Interviewer: One histidine stands out in this site, among several glutamates. It belongs to the target, an HTH dtxR-type domain-containing protein from the Terrabacteria group.

The target sequence is: MEMEKKLTESIEDYIETIYLDFSQDNRGVRITDLAQAMGVSKASANDAVKKLKSLGYVEHERYGQIYLTDSGEAMGIKIYEKHCIITKFLNQVLDVSPKVAENDACCIEHIISDETFEKMKAYLKDNE

The starting minibinder, 86 residues long, is: SDREIREIARILGELARQGRSDADEARALVEKKFGVKINAVDMYIGMRPYRRFRRNNPEAKSASPAVLYRLAEQAMKAVEKARREQ

A model of the two together, with the target as the first chain:
Amino acid sequence: MEMEKKLTESIEDYIETIYLDFSQDNRGVRITDLAQAMGVSKASANDAVKKLKSLGYVEHERYGQIYLTDSGEAMGIKIYEKHCIITKFLNQVLDVSPKVAENDACCIEHIISDETFEKMKAYLKDNE
Amino acid sequence: SDREIREIARILGELARQGRSDADEARALVEKKFGVKINAVDMYIGMRPYRRFRRNNPEAKSASPAVLYRLAEQAMKAVEKARREQ
Repeated sequence: MEMEKKLTESIEDYIETIYLDFSQDNRGVRITDLAQAMGVSKASANDAVKKLKSLGYVEHERYGQIYLTDSGEAMGIKIYEKHCIITKFLNQVLDVSPKVAENDACCIEHIISDETFEKMKAYLKDNE
Repeated sequence: SDREIREIARILGELARQGRSDADEARALVEKKFGVKINAVDMYIGMRPYRRFRRNNPEAKSASPAVLYRLAEQAMKAVEKARREQ
């Protein structure tokens, strides 16, 4: 198959992309538009959409447009929140420079446990 | 405003055509255009979708219009925050 090891990161990136770039105005997305936004082949985007559908994160509408399900939207919101909270924690609490904090957050958000994330989030709220 | 968001999108689009995705460069151009100082973290967060696009498509000469508009919306929030603090 195409991208065994990268598929998990790619799946989260796809959900976030659909959420941020296409779903906030209640728009559907075509496979070709998603492929272009992700910078991947149409075949790769189609494979990712099949996986997302099997996981319950997207559905097809008439004429082949794709929409996030409620769980897909919830996941998109969660991924974006992780990025924001982790970046702010690294910068505001640990005094990491903005560039390094955002770069590191990009990697950390895909592997961080829910427990660690929730403690980081709580710490930011308590020390605001 | 929508006009200001489209102006930021044009700035980001030009950087994309040059193969550039540096949030510091984007911030400097937006700061100059709008006469404000933008929080660096806010700008780095706002540019995340564009940087993902560039990582996955390093040969692309531009980001999609949807990505550029979303980046511009996030950057506009940073501009509005900066205006209130000045």

How do they meet?

Designer: Mostly through the binder's helix 3, which runs from a largely nonpolar contact around target Pro98 toward the acidic Asp13 and Glu16. The structures are computed, not measured, as is every verdict on whether a mutation strengthens, weakens or maintains binding. Each mutant is made from the incumbent, the best design so far, and compared with it.

Interviewer: What does Val41Pro do in helix 3?

Designer: This mutant is expected to be a far weaker binder. Val41 rests against target Asn91 and Pro98, whereas the proline version has no reliable placement. Proline lacks the backbone hydrogen a helix needs, so it may distort this stretch.

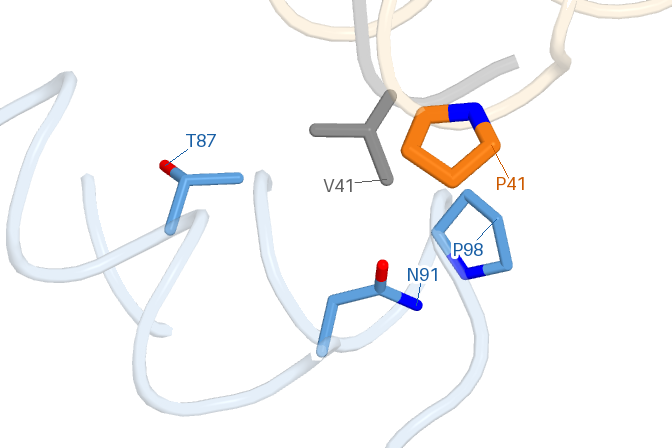
Val41Pro laid onto the earlier pose near target Thr87, Asn91 and Pro98, with the old side chain gray, the new one orange and target residues blue. Dashes in these pictures mark polar contacts in a single prediction; the discussion ignores those that don't recur across predictions.

Interviewer: And Tyr44Arg with Ile45Leu?

Designer: The expectation is a weaker binder. Tyr44 lies against target Pro98, Lys99 and Glu102, and Ile45 against target His83, Cys84 and Thr87. How the mutant docks is uncertain, and neither mutation can be blamed separately.

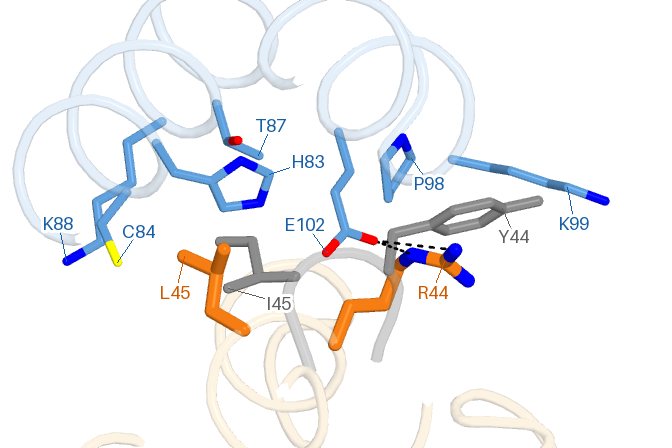
Tyr44Arg and Ile45Leu near target Cys84, Thr87, Pro98 and Glu102.

Interviewer: What about Val41Ala?

Designer: It is expected to be a weaker binder, with no dependable pose. Alanine suits helices, so the likely cost is lost bulk against target Asn91 and Pro98.

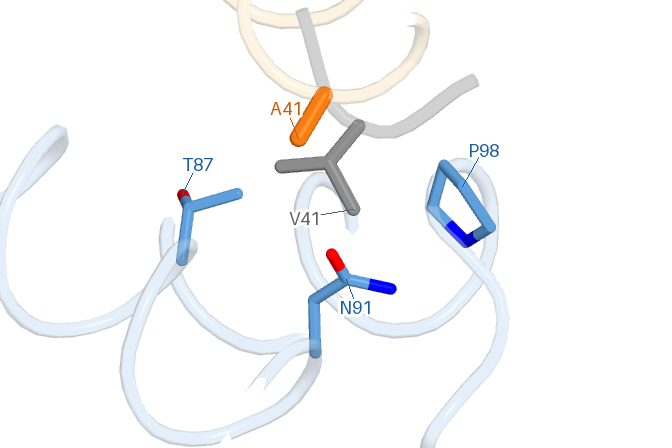
Val41Ala near target Thr87, Asn91 and Pro98.

Interviewer: How does Tyr44Asp fare?

Designer: Again a weaker binder is expected. Its placement is unclear, but aspartate probably cannot cover target Pro98 and Lys99 as the ring does, and it would bring negative charge near target Glu102.

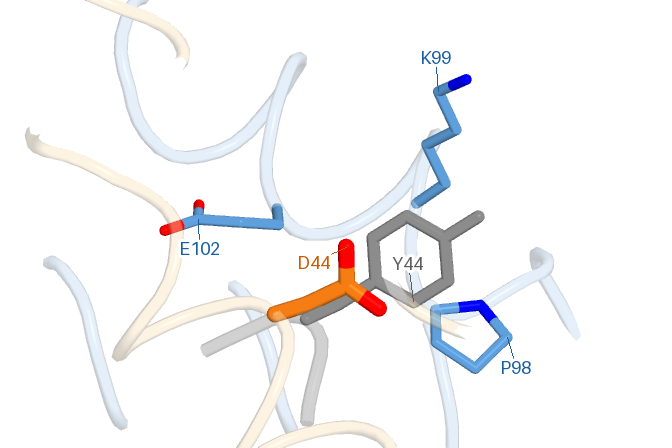
Tyr44Asp near target Pro98, Lys99 and Glu102.

Interviewer: What happens with Ser64Val, in the loop before helix 4?

Designer: It is expected to be a comparable binder. Serine has no lasting contact here, and valine leans on target Gln36 without evident benefit. Serine stays.

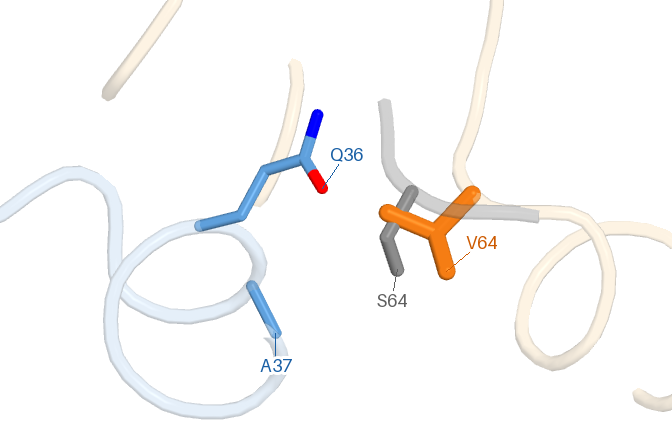
Ser64Val near target Gln36 and Ala37.

Interviewer: And Ala66Gly, in helix 4?

Designer: Predicted binding is about the same. Neither residue holds a contact with the target. Elsewhere, binder Asn56 settles against target Met38, binder Phe53 leaves target Gly39, and binder Lys81 nears the like-charged target Lys88. The mutation is not kept.

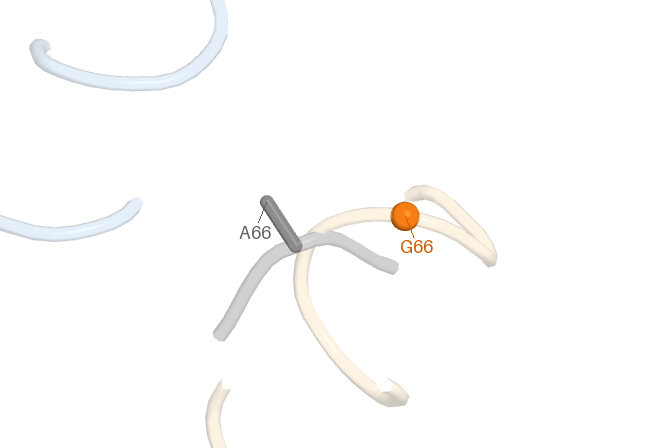
Ala66Gly, with the old binder laid onto the new pose and no target residue close enough to draw.

Interviewer: Back in helix 3, what does Arg55Val do?

Designer: It is expected to be a similar binder. A salt bridge to target Asp13 disappears, while binder Arg52 and Asn57 gain hydrogen bonds to the backbone of target Asp13 and Gln36, respectively. These may compensate, or the bridge may matter little. The starting design remains the incumbent.

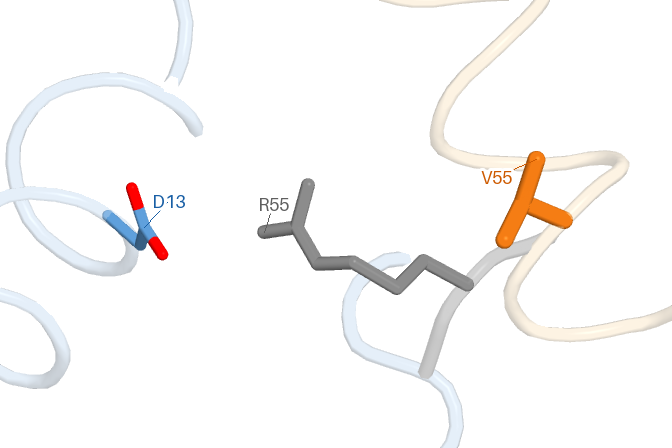
Arg55Val near target Asp13.

Interviewer: What about Arg48His?

Designer: This one is expected to be a far stronger binder, and it becomes the incumbent. Arginine, in the middle of helix 3, forms salt bridges with target Glu16 and Glu109, hydrogen-bonds to His83 and touches Cys106. Histidine still sits against target His83 but hydrogen-bonds to Glu16 and Glu102, and binder Ile45 loses touch with target His83. A compact ring linking the glutamates plausibly fits this spot better than a long, flexible cation.

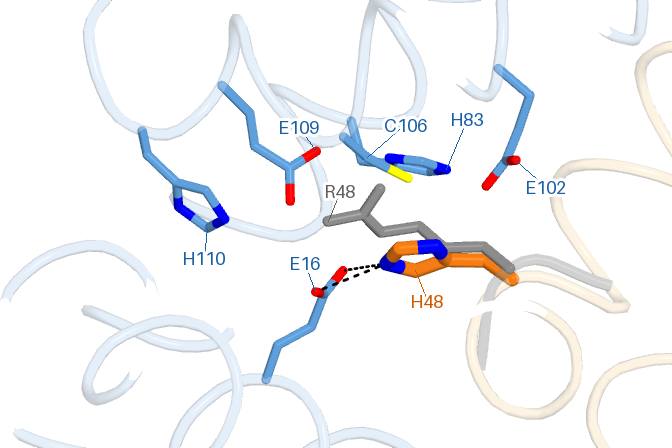
Arg48His among target Glu16, His83, Glu102, Cys106 and Glu109.

Interviewer: How does Phe53Leu compare with that?

Designer: It is expected to be a weaker binder. The ring lies across target Gln36 and Ala37, while leucine keeps only Ala37. Its shorter, branched shape may fit this surface less well.

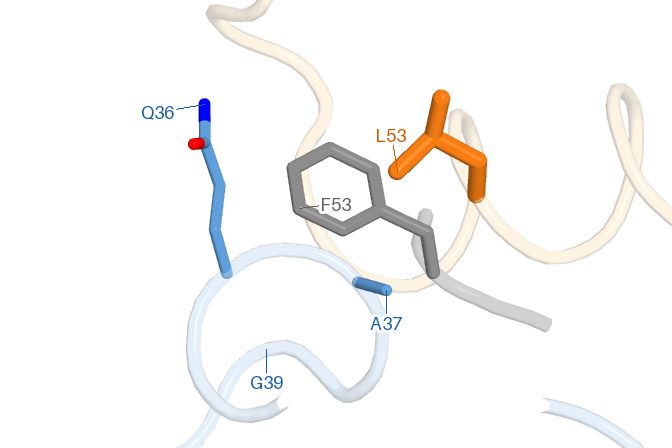
Phe53Leu near target Gln36, Ala37 and Gly39.

Interviewer: And next door, Arg52Thr?

Designer: A weaker binder is the prediction. Arginine forms a salt bridge with target Glu16 and a hydrogen bond with Thr17. Threonine, short and neutral, keeps neither. A new bridge from binder Glu73 to target Arg27 apparently does not repay the loss.

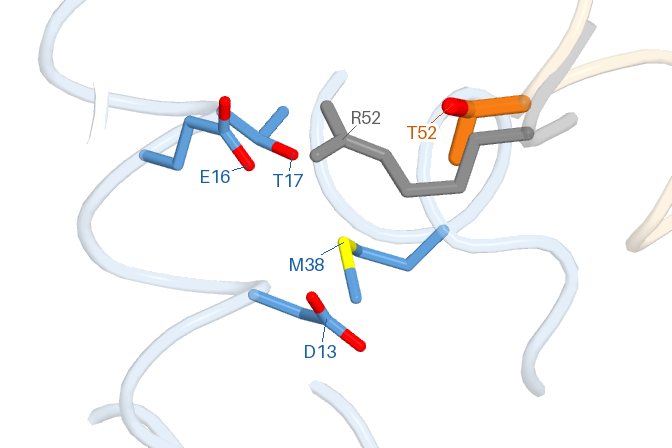
Arg52Thr near target Asp13, Glu16, Thr17 and Met38.

Interviewer: What comes of Arg51Gln?

Designer: This is also expected to be a weaker binder. Arginine pairs with target Glu102 and hydrogen-bonds to Asn103, whereas glutamine only grazes Glu102. Charge and reach both seem useful here.

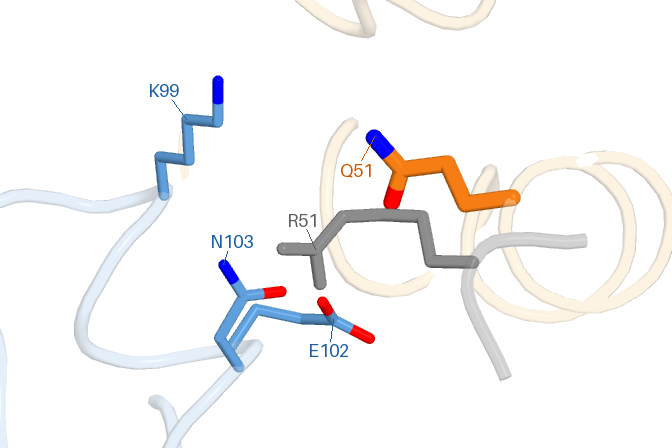
Arg51Gln near target Lys99, Glu102 and Asn103.

Interviewer: What about Val41Gln together with Ser64Tyr?

Designer: The pair is expected to give a far weaker binder. In the incumbent, Val41 meets target Asn91 and Pro98, and Ser64 now hydrogen-bonds to target Gln36. The mutant cannot be placed with confidence, so either mutation, or both, could be responsible.

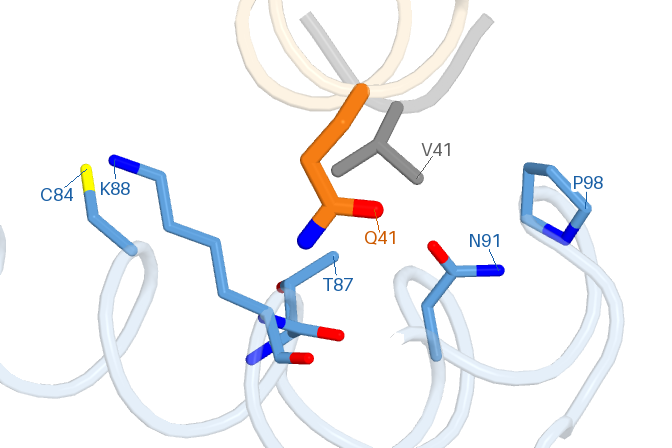
Val41Gln laid onto the earlier pose near target Thr87, Lys88, Asn91 and Pro98.

Interviewer: How do Tyr44Arg and Ile45Leu behave with His48 in the binder?

Designer: Here the mutant is expected to be a far weaker binder. Tyr44 still covers target Pro98, Lys99 and Glu102, and Ile45 now nestles among target Tyr80, Cys84, Thr87 and Lys88. Changing both leaves no trustworthy pose, which suggests this patch anchors the helix. The incumbent still carries only Arg48His.

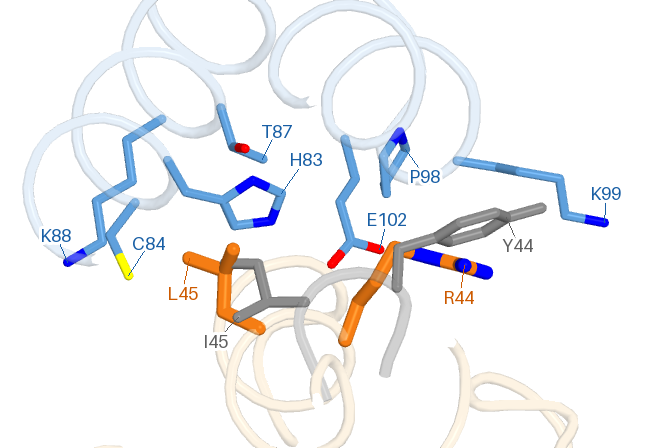
Tyr44Arg and Ile45Leu near target Cys84, Thr87, Lys88, Pro98 and Glu102.

Interviewer: What does Leu71Phe do in helix 4?

Designer: It is expected to be a stronger binder and is carried forward. Leucine merely brushes target Asp21, while phenylalanine rests on target Ala37, probably giving a fuller nonpolar contact. Binder Arg70 also gains a hydrogen bond to the backbone of target Asp21.

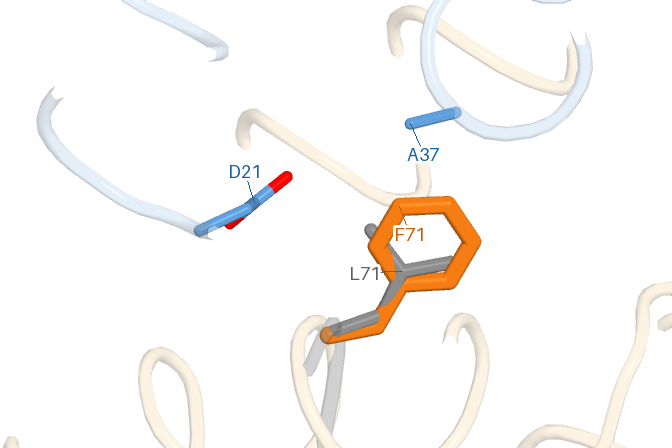
Leu71Phe near target Asp21 and Ala37.

Interviewer: And Arg70Gly with Glu73Arg, on the same helix?

Designer: A stronger binder is expected, so both join the incumbent. Arg70 contacts target Asp21 and bridges to Asp25, but sits near the target's positive Arg27. Glycine hardly reaches the target, while Arg73 takes over the Asp25 bridge from a position where glutamate made no stable contact. Binder Pro49 now meets target Asp21, binder Gln74 bonds to target Gln24, and binder Ser64 moves its side-chain hydrogen bond from target Gln36 to Asp33. Relocating the charge may keep the attraction and ease the repulsion, though neither mutation is seen alone.

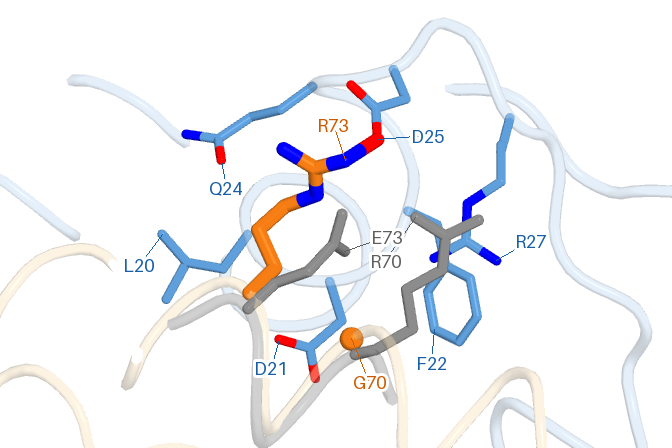
Arg70Gly and Glu73Arg near target Asp21, Gln24, Asp25 and Arg27.

Interviewer: What about Tyr44Glu with Asn56Tyr?

Designer: That mutant is expected to be a weaker binder and is set aside. Glu44 keeps tyrosine's neighbours but puts a negative charge beside target Glu102. Tyr56 still touches target Met38, but loses asparagine's hydrogen bond to that backbone and its contact with target Gly39. Either change could account for the decline.

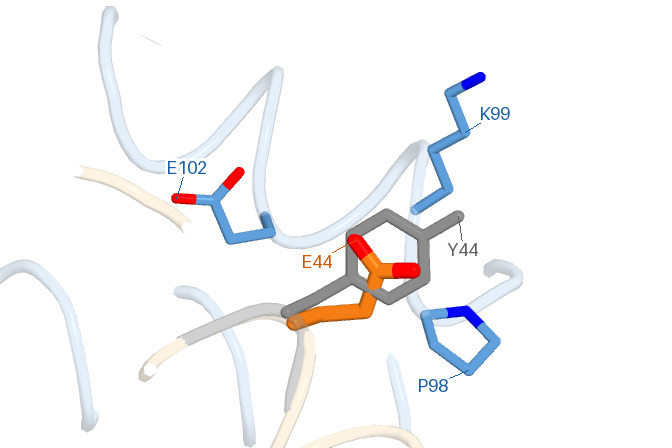
Tyr44Glu near target Pro98, Lys99 and Glu102.

Interviewer: And Phe53Met with Ala63Met?

Designer: It is expected to be a stronger binder, and both mutations are kept. Position 53 shifts from target Gln36 to Ala37, and binder Val67 picks up target Gln36. Loop position 63 only skims that glutamine, before and after. Leucine at 53 also touches target Ala37 yet fares worse, so the contacts do not explain the gain or show which methionine earns it.

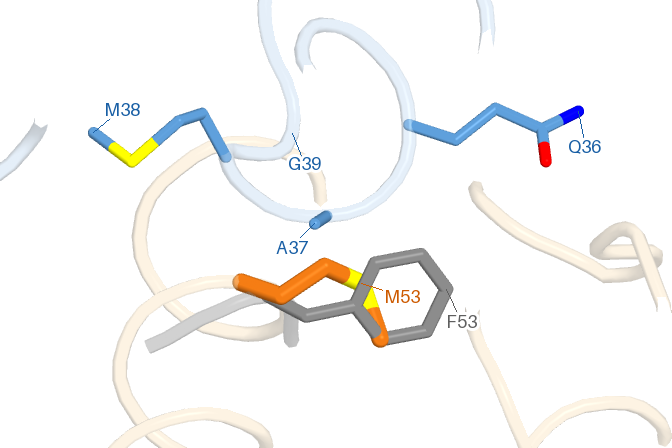
Phe53Met near target Gln36, Ala37, Met38 and Gly39.

Interviewer: Which design ranks highest overall?

Designer: The one carrying Arg48His, Phe53Met, Ala63Met, Arg70Gly, Leu71Phe and Glu73Arg. It is expected to be a far stronger binder than the start, and its interface is confidently predicted.

Its sequence is: SDREIREIARILGELARQGRSDADEARALVEKKFGVKINAVDMYIGMHPYRRMRRNNPEAKSMSPAVLYGFARQAMKAVEKARREQ

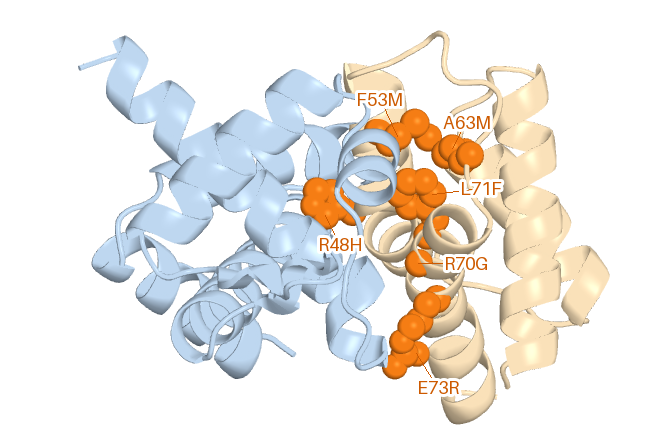
The final complex, target pale blue and binder pale orange, with side chains that differ from the start as orange spheres.

Interviewer: So what does this target want from a binder?

Designer: The predictions favor a helix 3 with Val41, Tyr44 and Ile45 covering the target around Thr87, Asn91 and Pro98. They favor a compact histidine at 48 between target Glu16 and Glu102, with arginines at 51 and 52 reaching the same acids. On helix 4, they prefer an aromatic ring at 71 against target Ala37, and Arg73, paired with Gly70, facing target Asp25. Methionines at 53 and 63 are favored as a pair, while binder positions 55, 64 and 66 tolerate the single mutations tried.

They disfavor proline or alanine at 41, an acid at 44, leucine at 53, and shorter, neutral side chains at 51 and 52.